# Mutating a nanobody against a metallophosphoesterase family protein

The target is a metallophosphoesterase family protein from Pseudomonadota.

Target sequence: MRLIHTSDWHLGQTLHGQDRDHEHARFLDWLLRQLEEQRADVLLIAGDIFDTINPPLKAQERLYDFIVSAHRRLPRLEIVMIAGNHDSGARIELPAPLMKRLNAHAIGRIGWGEVSLHHF

Starting nanobody: QVQLVESGGGLVQAGGTLKLSCAASGSIDGIIKMAWYRQAPGKQRELVASINSNGGTNYADSVKGRFTISKDNAENTLYLRMNSLKPEDTAVYYCKALYLEGEDADLYWGQGTQVTVSS

Predicted starting complex, target first:
């Protein structure tokens, strides 16, 4: 079994009033390549996935785009998210209309039931 | 450690019914998701159905309406009821468990059980 453990993404974070979206995008692209190269069986994401309790839409889109891409590249990958203080279950569950607009057929494969969310 | 043991496979005619069982033992309190996969000769192992600890289920499109996944928590046994079986359902069926305790995640597989559907 090949497990990749990552933590504390803080999507939506700003530095000196500037968002860090481009840095997060590069990190997530790098992570997708690592998952493929290592043929990961499990991705464990721990801690604060988002920087705030109410993440901006762009940060939420980054998370869902990543999940969709990871499942498309690795159909058997198990993604486990362990929520931090900022990632209440309600705030991680992006509205289904947004997912439908982005990619309706990928949503059918990547539905919330294929991603394990665990609260401490 | 988790151990998974499948049973209930066999030979059945097309249109028939089978019920697969997967008995889980060991450190079972950490299981957060269980699933059935299948592998036909020369093909990759594919998801058939899954069930999470809250009872949420997911099915492959090819089995929706015909197969039902369920779990008996008192017996720690996962089931797959397979109705309206087709020759295309012929495969080895595997039980899988996703385990999580704290930040320790593991995957466990059973040995598999053969299902053969004759026309």
């Amino acid at each position: 079994m090949r497990l990749i453990h990552t933590s504390d993404w803080h999507l939506g974070q700003t530095l000196h009033g500037q968002d860090r979206d481009h840095e997060h995008a590069r990190f997530l692209d790098w992570l997708l390549r690592q998952l493929e190269e290592q043929r990961a069986d499990v991705l464990l994401i721990a801690g604060d996935i988002f920087d705030t309790i109410n993440p901006p839409l762009k940060a939420q889109e980054r998370l869902y785009d990543f999940i969709v891409s990871a499942h498309r590249r690795l159909p058997r990958l198990e993604i486990v998210m362990i929520a931090g203080n900022h990632d209440s279950g309600a705030r991680i569950e992006l509205p289904a209309p947004l997912m439908k607009r982005l990619n309706a057929h990928a949503i059918g494969r990547i539905g919330w039931g294929e991603v394990s969310l665990h609260h401490f | 450690q988790v151990q998974l043991v499948e049973s209930g496979g066999g030979l059945v005619q097309a249109g028939g019914t089978l019920k697969l069982s997967c008995a889980a033992s060991g450190s079972i309190d950490g299981i957060i998701k269980m699933a059935w996969y299948r592998q036909a000769p020369g093909k990759q192992r594919e998801l058939v159905a899954s069930i999470n600890s809250n009872g949420g289920t997911n099915y492959a499109d090819s089995v929706k309406g015909r197969f039902t996944i369920s779990k008996d928590n008192a017996e720690n046994t996962l089931y797959l009821r397979m109705n309206s079986l087709k020759p295309e359902d012929t495969a080895v069926y595997y039980c899988k468990a996703l385990y999580l305790e704290g930040e320790d995640a593991d995957l466990y597989w059973g040995q598999g059980t053969q299902v053969t559907v004759s026309s």

All structures and binding outcomes here are computed rather than measured.

## Round 1: N52F, N54D, E103N

Are N52F, N54D and E103N tolerated without loss of affinity? Yes, and predicted affinity even improves.

Two previously idle CDR2 positions engage, which may explain the gain: Phe52 rests against target Lys100 and His105, and Asp54 forms a salt bridge with that lysine. In CDR3, E103N gives up a hydrogen bond to target His5. This variant becomes the template, the base for further mutations.

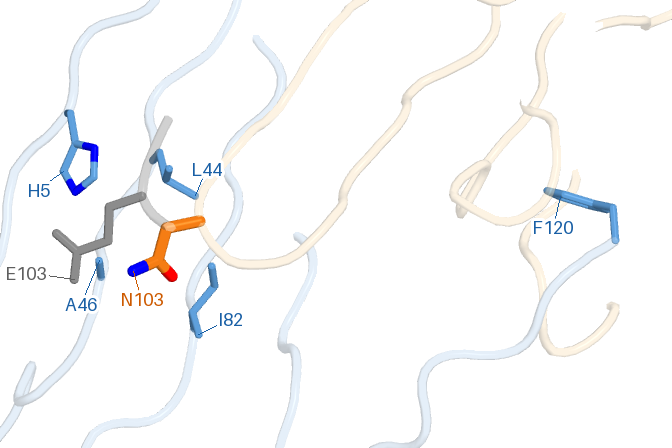
E103N near target His5, Leu44 and Ile82, with the old side chain gray, the new orange and target residues blue. In every panel, a dashed line is a polar contact in that particular model; the description keeps to bonds found in a majority of the models.

## Round 2: K33I, F52E, N58K, L100N

Do K33I, F52E, N58K and L100N compromise binding? Yes, predicted binding suffers severely.

No reliable structure emerges. Possible causes include removing Lys33's salt bridge to target Glu78 and replacing Leu100 with a polar residue beside hydrophobic target Val80.

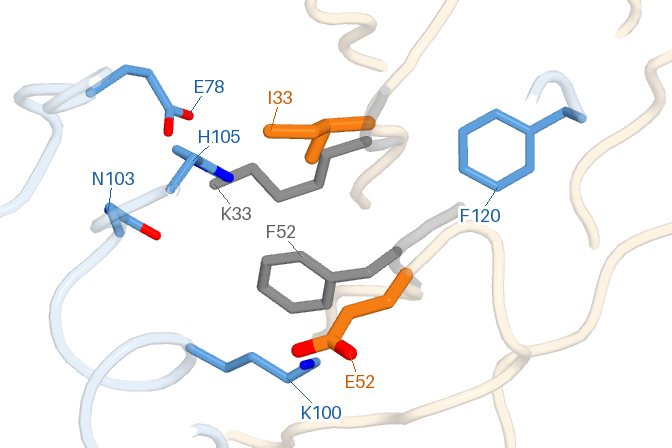
K33I and F52E overlaid on the template's pose, near target Glu78 and Lys100.

## Round 3: I32L, N58E, L98Y, L100W

What do I32L, N58E, L98Y and L100W do to binding? They greatly impair it in the prediction.

The binder cannot be placed confidently. Large rings may not fit where its Leu98 and Leu100 meet the target's strands.

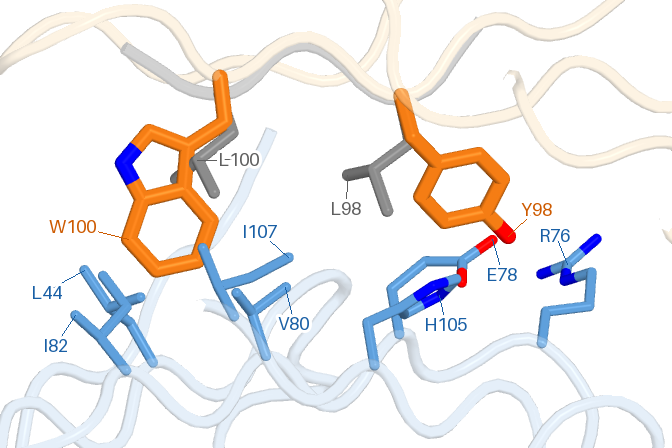
L100W and L98Y overlaid on the template's pose, near target Val80 and His105.

## Round 4: N58L, L100V

Are N58L and L100V an upgrade or a downgrade? Together they are a predicted upgrade, and give the new template.

Leu58 keeps asparagine's contact with target Arg101 and adds target Lys100, plausibly suiting the hydrocarbon stems of these helix residues. The binder's smaller Val100 still reaches target Val80, now joined by Leu98.

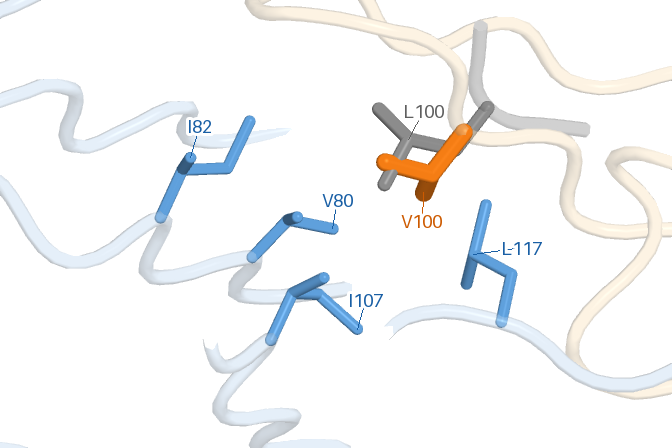
L100V near target Val80 and Ile107.

## Round 5: A105Y, D106V, L107I

Do A105Y, D106V and L107I sacrifice binding strength? Yes, predicted strength falls sharply.

Tyr105 covers target Leu44, Val80, Ile82 and Ile107, but binder Leu98 and Val100 lose their hold on Val80. The bulky ring may displace its own loop.

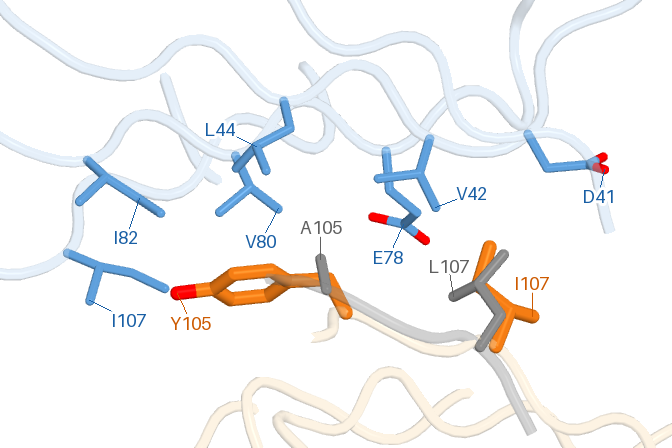
A105Y and L107I near target Val42, Leu44 and Val80.

## Round 6: D29N, K33R, S53K, G102R

Do D29N, K33R, S53K and G102R weaken or strengthen binding? They weaken predicted binding greatly.

Arg33 retains the bridge to target Glu78 but loses lysine's hydrogen bond to target His105. Packing against target His119 and Phe120 also fades, so the cause could be shared.

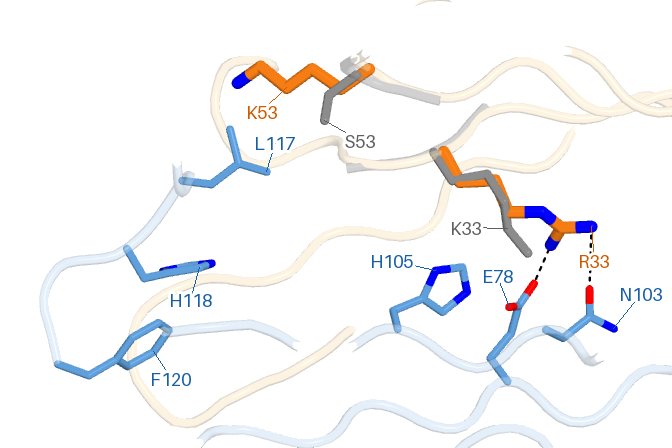
K33R and S53K near target Glu78, His105 and Phe120.

## Round 7: M34D, I51L, F52Y

Are M34D, I51L and F52Y tolerated? No, predicted affinity drops.

Tyr52 gains a hydrogen bond to the backbone of target Lys100 but leaves target His105. Charged Asp34 loses methionine's hydrophobic contact with target Phe120, another possible cost.

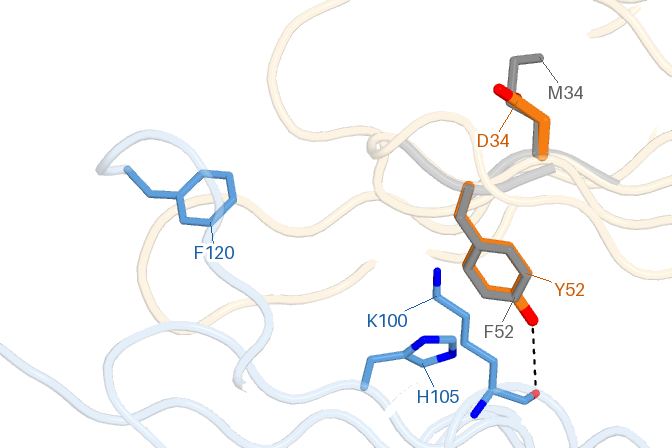
F52Y and M34D near target Lys100, His105 and Phe120.

## Round 8: A105S, L107V

Do A105S and L107V compromise binding? Yes, the computed loss is large.

Without a dependable structure the reason is uncertain, but serine's hydroxyl may be poorly suited to the hydrophobic patch around target Val42, Leu44 and Val80.

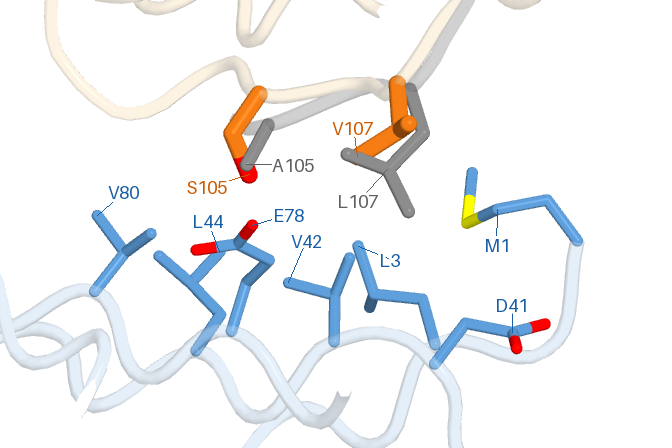
L107V and A105S overlaid on the template's pose, near target Val42 and Leu44.

## Round 9: A105P, D106T

What do A105P and D106T do to binding? They leave predicted binding about unchanged, and the template stays.

Proline's nonpolar ring settles against target Leu3, Val42, Leu44 and Val80, which alanine only grazes. Losses elsewhere, including binder Arg45's backbone hydrogen bond to target Arg76, may offset this.

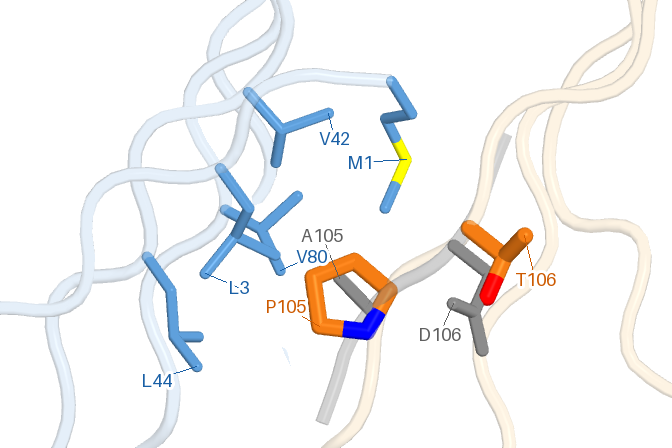
A105P and D106T near target Met1, Val42 and Leu44.

## Round 10: F52D, E101Y

Are F52D and E101Y an upgrade or a downgrade? They are a predicted downgrade.

Asp52 forms a salt bridge with target Lys100 but loses target His105, while binder Tyr101 makes no lasting contact. Another charge pair seems a poor substitute for the ring.

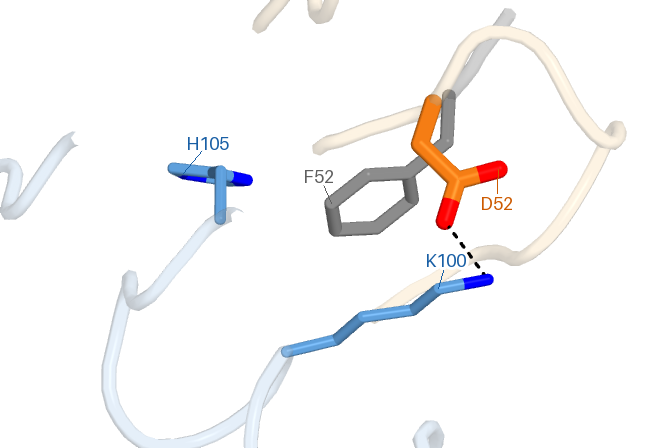
F52D near target Lys100 and His105.

## Round 11: D104L, L107I

Do D104L and L107I sacrifice strength? No, predicted strength is roughly preserved, though neither is kept.

Leu104 finds no steady partner, and binder Ile107 trades target Met1 for Glu78. This tolerance suggests that the loss in round 5 involves A105Y or D106V.

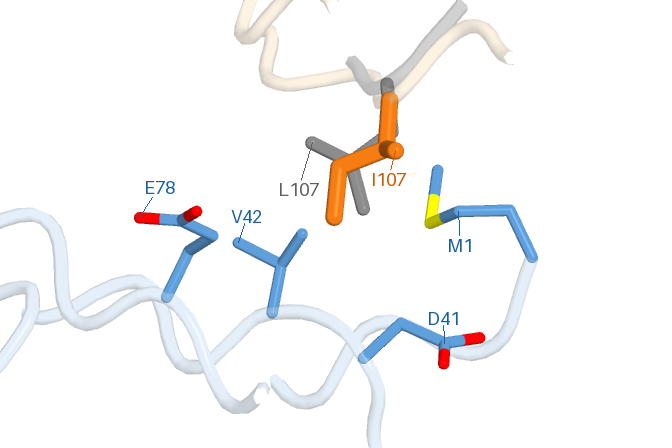
L107I near target Met1, Val42 and Glu78.

## Round 12: K33I, V100L

Do K33I and V100L weaken or strengthen binding? Modelled binding is far weaker.

There is no trustworthy structure to inspect. Since earlier templates accommodate Leu100, suspicion falls on Ile33, which cannot supply lysine's salt bridge to target Glu78 or its hydrogen bonds to target Asn103 and His105.

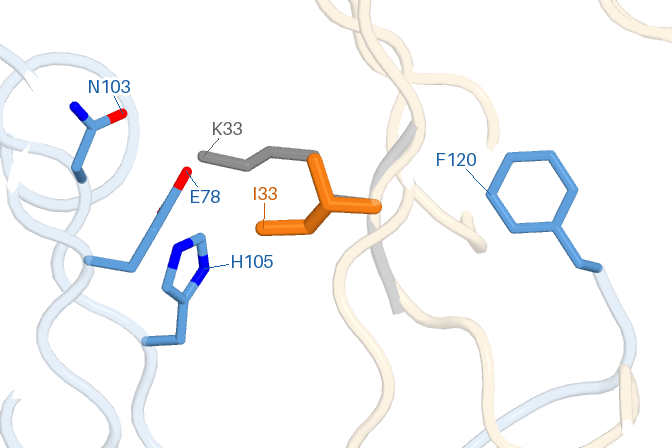
K33I overlaid on the template's pose, near target Glu78, Asn103 and His105.

## Round 13: K33R, F52D

Are K33R and F52D tolerated? No, much predicted affinity is lost.

Arg33 again lacks the hydrogen bond to target His105. Asp52 pairs with target Lys100 while binder Asp54 loses that bridge. The drop exceeds round 10's, suggesting that position 33 needs lysine's shape as well as its charge.

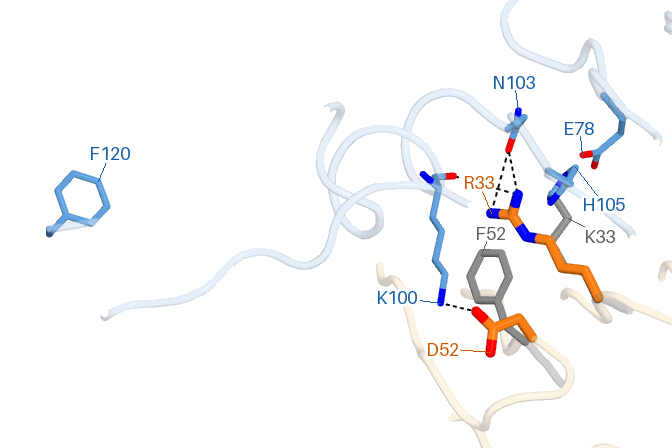
K33R and F52D near target Glu78, Lys100 and His105.

## Round 14: I31N, I32K, K33Y, L98R

Do I31N, I32K, K33Y and L98R compromise binding? Yes, predicted binding is badly compromised.

No convincing complex forms. Besides losing Lys33, the binder swaps hydrophobic side chains facing target Phe120, His105 and Val80 for polar or charged ones, all plausible liabilities.

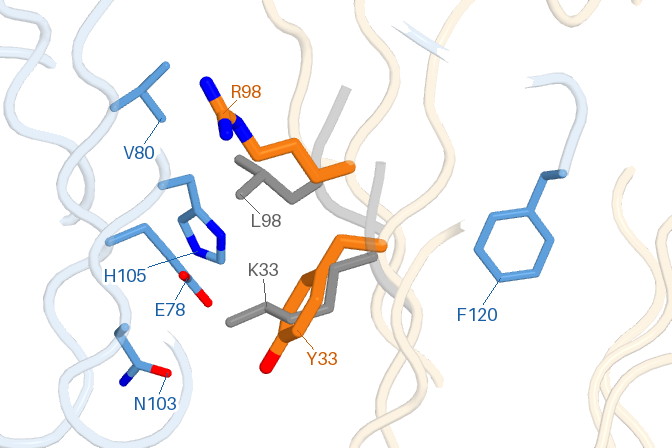
L98R and K33Y overlaid on the template's pose, near target Glu78 and His105.

## Round 15: D29Y, L107A

What do D29Y and L107A do to binding? Predicted binding hardly changes, so the template stands.

Ala107 only brushes target Met1 and Val42, while binder Ser53 gains contacts with target His118 and His119. Either leucine's packing is dispensable or these gains compensate.

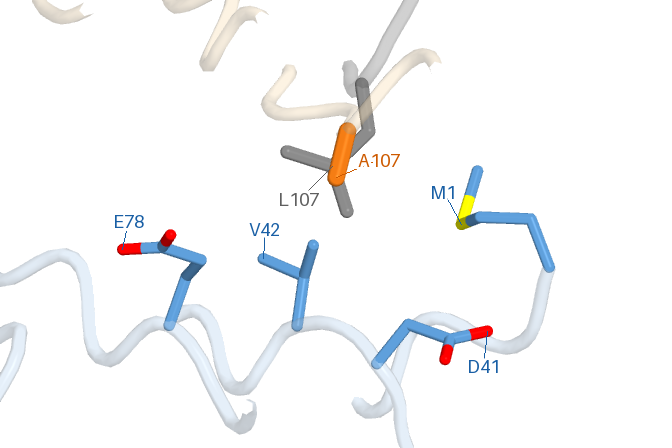
L107A near target Met1, Asp41 and Val42.

## Round 16: D29E, G30F, I51F, N103V

Are D29E, G30F, I51F and N103V an upgrade or a downgrade? Neither: they are a predicted sideways move and are not carried forward.

Binder Val103 lies against target Ile82, giving up asparagine's hydrogen bond to target Arg109, perhaps an even trade. The other new side chains make little or no contact.

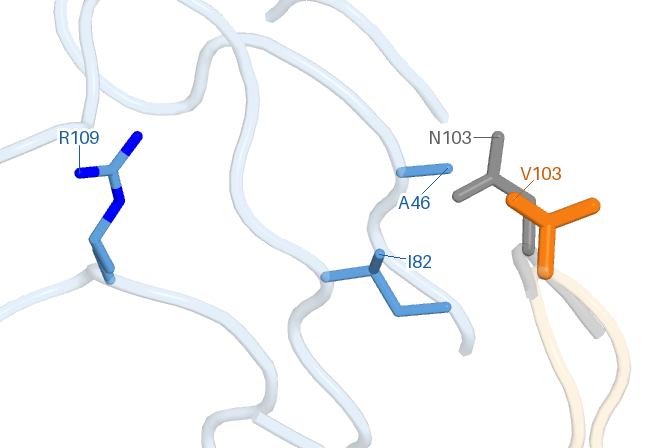
N103V near target Ala46, Ile82 and Arg109.

## Round 17: G56S, Y99Q, A105P, L107V

Do G56S, Y99Q, A105P and L107V sacrifice strength? No, predicted strength improves, and all are kept.

Ser56 hydrogen-bonds to target Lys100, Pro105 covers target Val42, Leu44 and Val80, and Val107 meets target Val42 and Glu78. Gln99 has no steady partner. Proline brings no net gain in round 9, so the combination may matter. Valine's acceptance here also points to serine as the likelier problem in round 8.

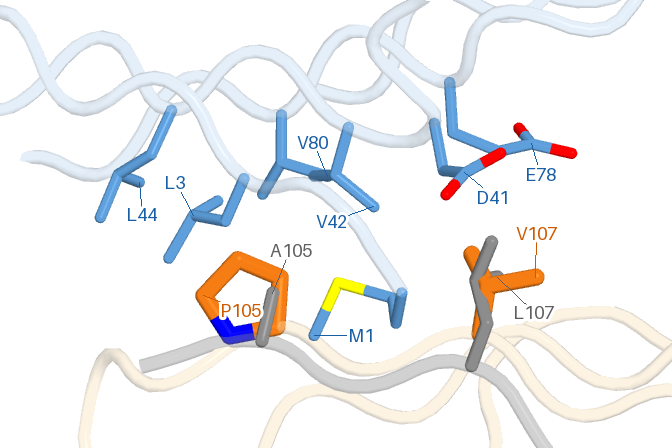
A105P and L107V near target Val42, Leu44, Glu78 and Val80.

## What the target asks of a binder

Round 17 gives the best design, predicted to bind far better than the start. It carries N52F, N54D, G56S, N58L, Y99Q, L100V, E103N, A105P and L107V.

Final nanobody: QVQLVESGGGLVQAGGTLKLSCAASGSIDGIIKMAWYRQAPGKQRELVASIFSDGSTLYADSVKGRFTISKDNAENTLYLRMNSLKPEDTAVYYCKALQVEGNDPDVYWGQGTQVTVSS

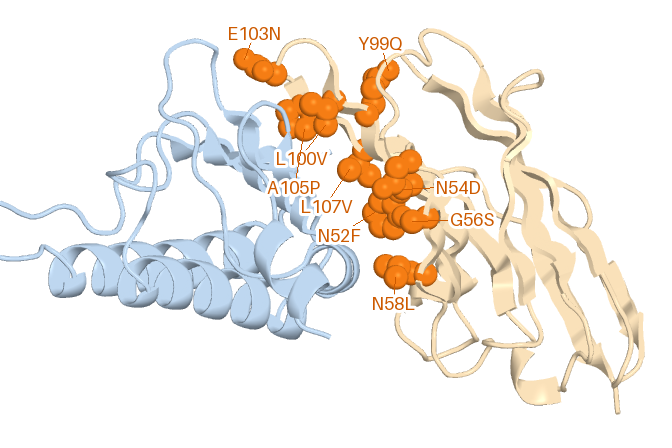
The final complex, with the target pale blue, the binder pale orange and mutated side chains as orange spheres.

The predictions favor lysine at binder position 33, bonding to target Glu78, Asn103 and His105. Every variant replacing it fares far worse, though none changes it alone. Binder Lys96 also pairs with Glu78, while framework Tyr37, Arg45 and Trp109 lie against target Arg76.

Around the target's helical Lys100 and Arg101, they favor mixed chemistry from CDR2: aromatic Phe52, acidic Asp54, hydrogen-bonding Ser56 and aliphatic Leu58. Over the target's hydrophobic strands, they favor modest nonpolar side chains from CDR3: Leu98, Val100 and Pro105, with more latitude at 107.

The predictions argue against replacing binder Lys33, even with arginine, putting an acid at 52, or placing large aromatic or polar side chains at 98, 100 and 105.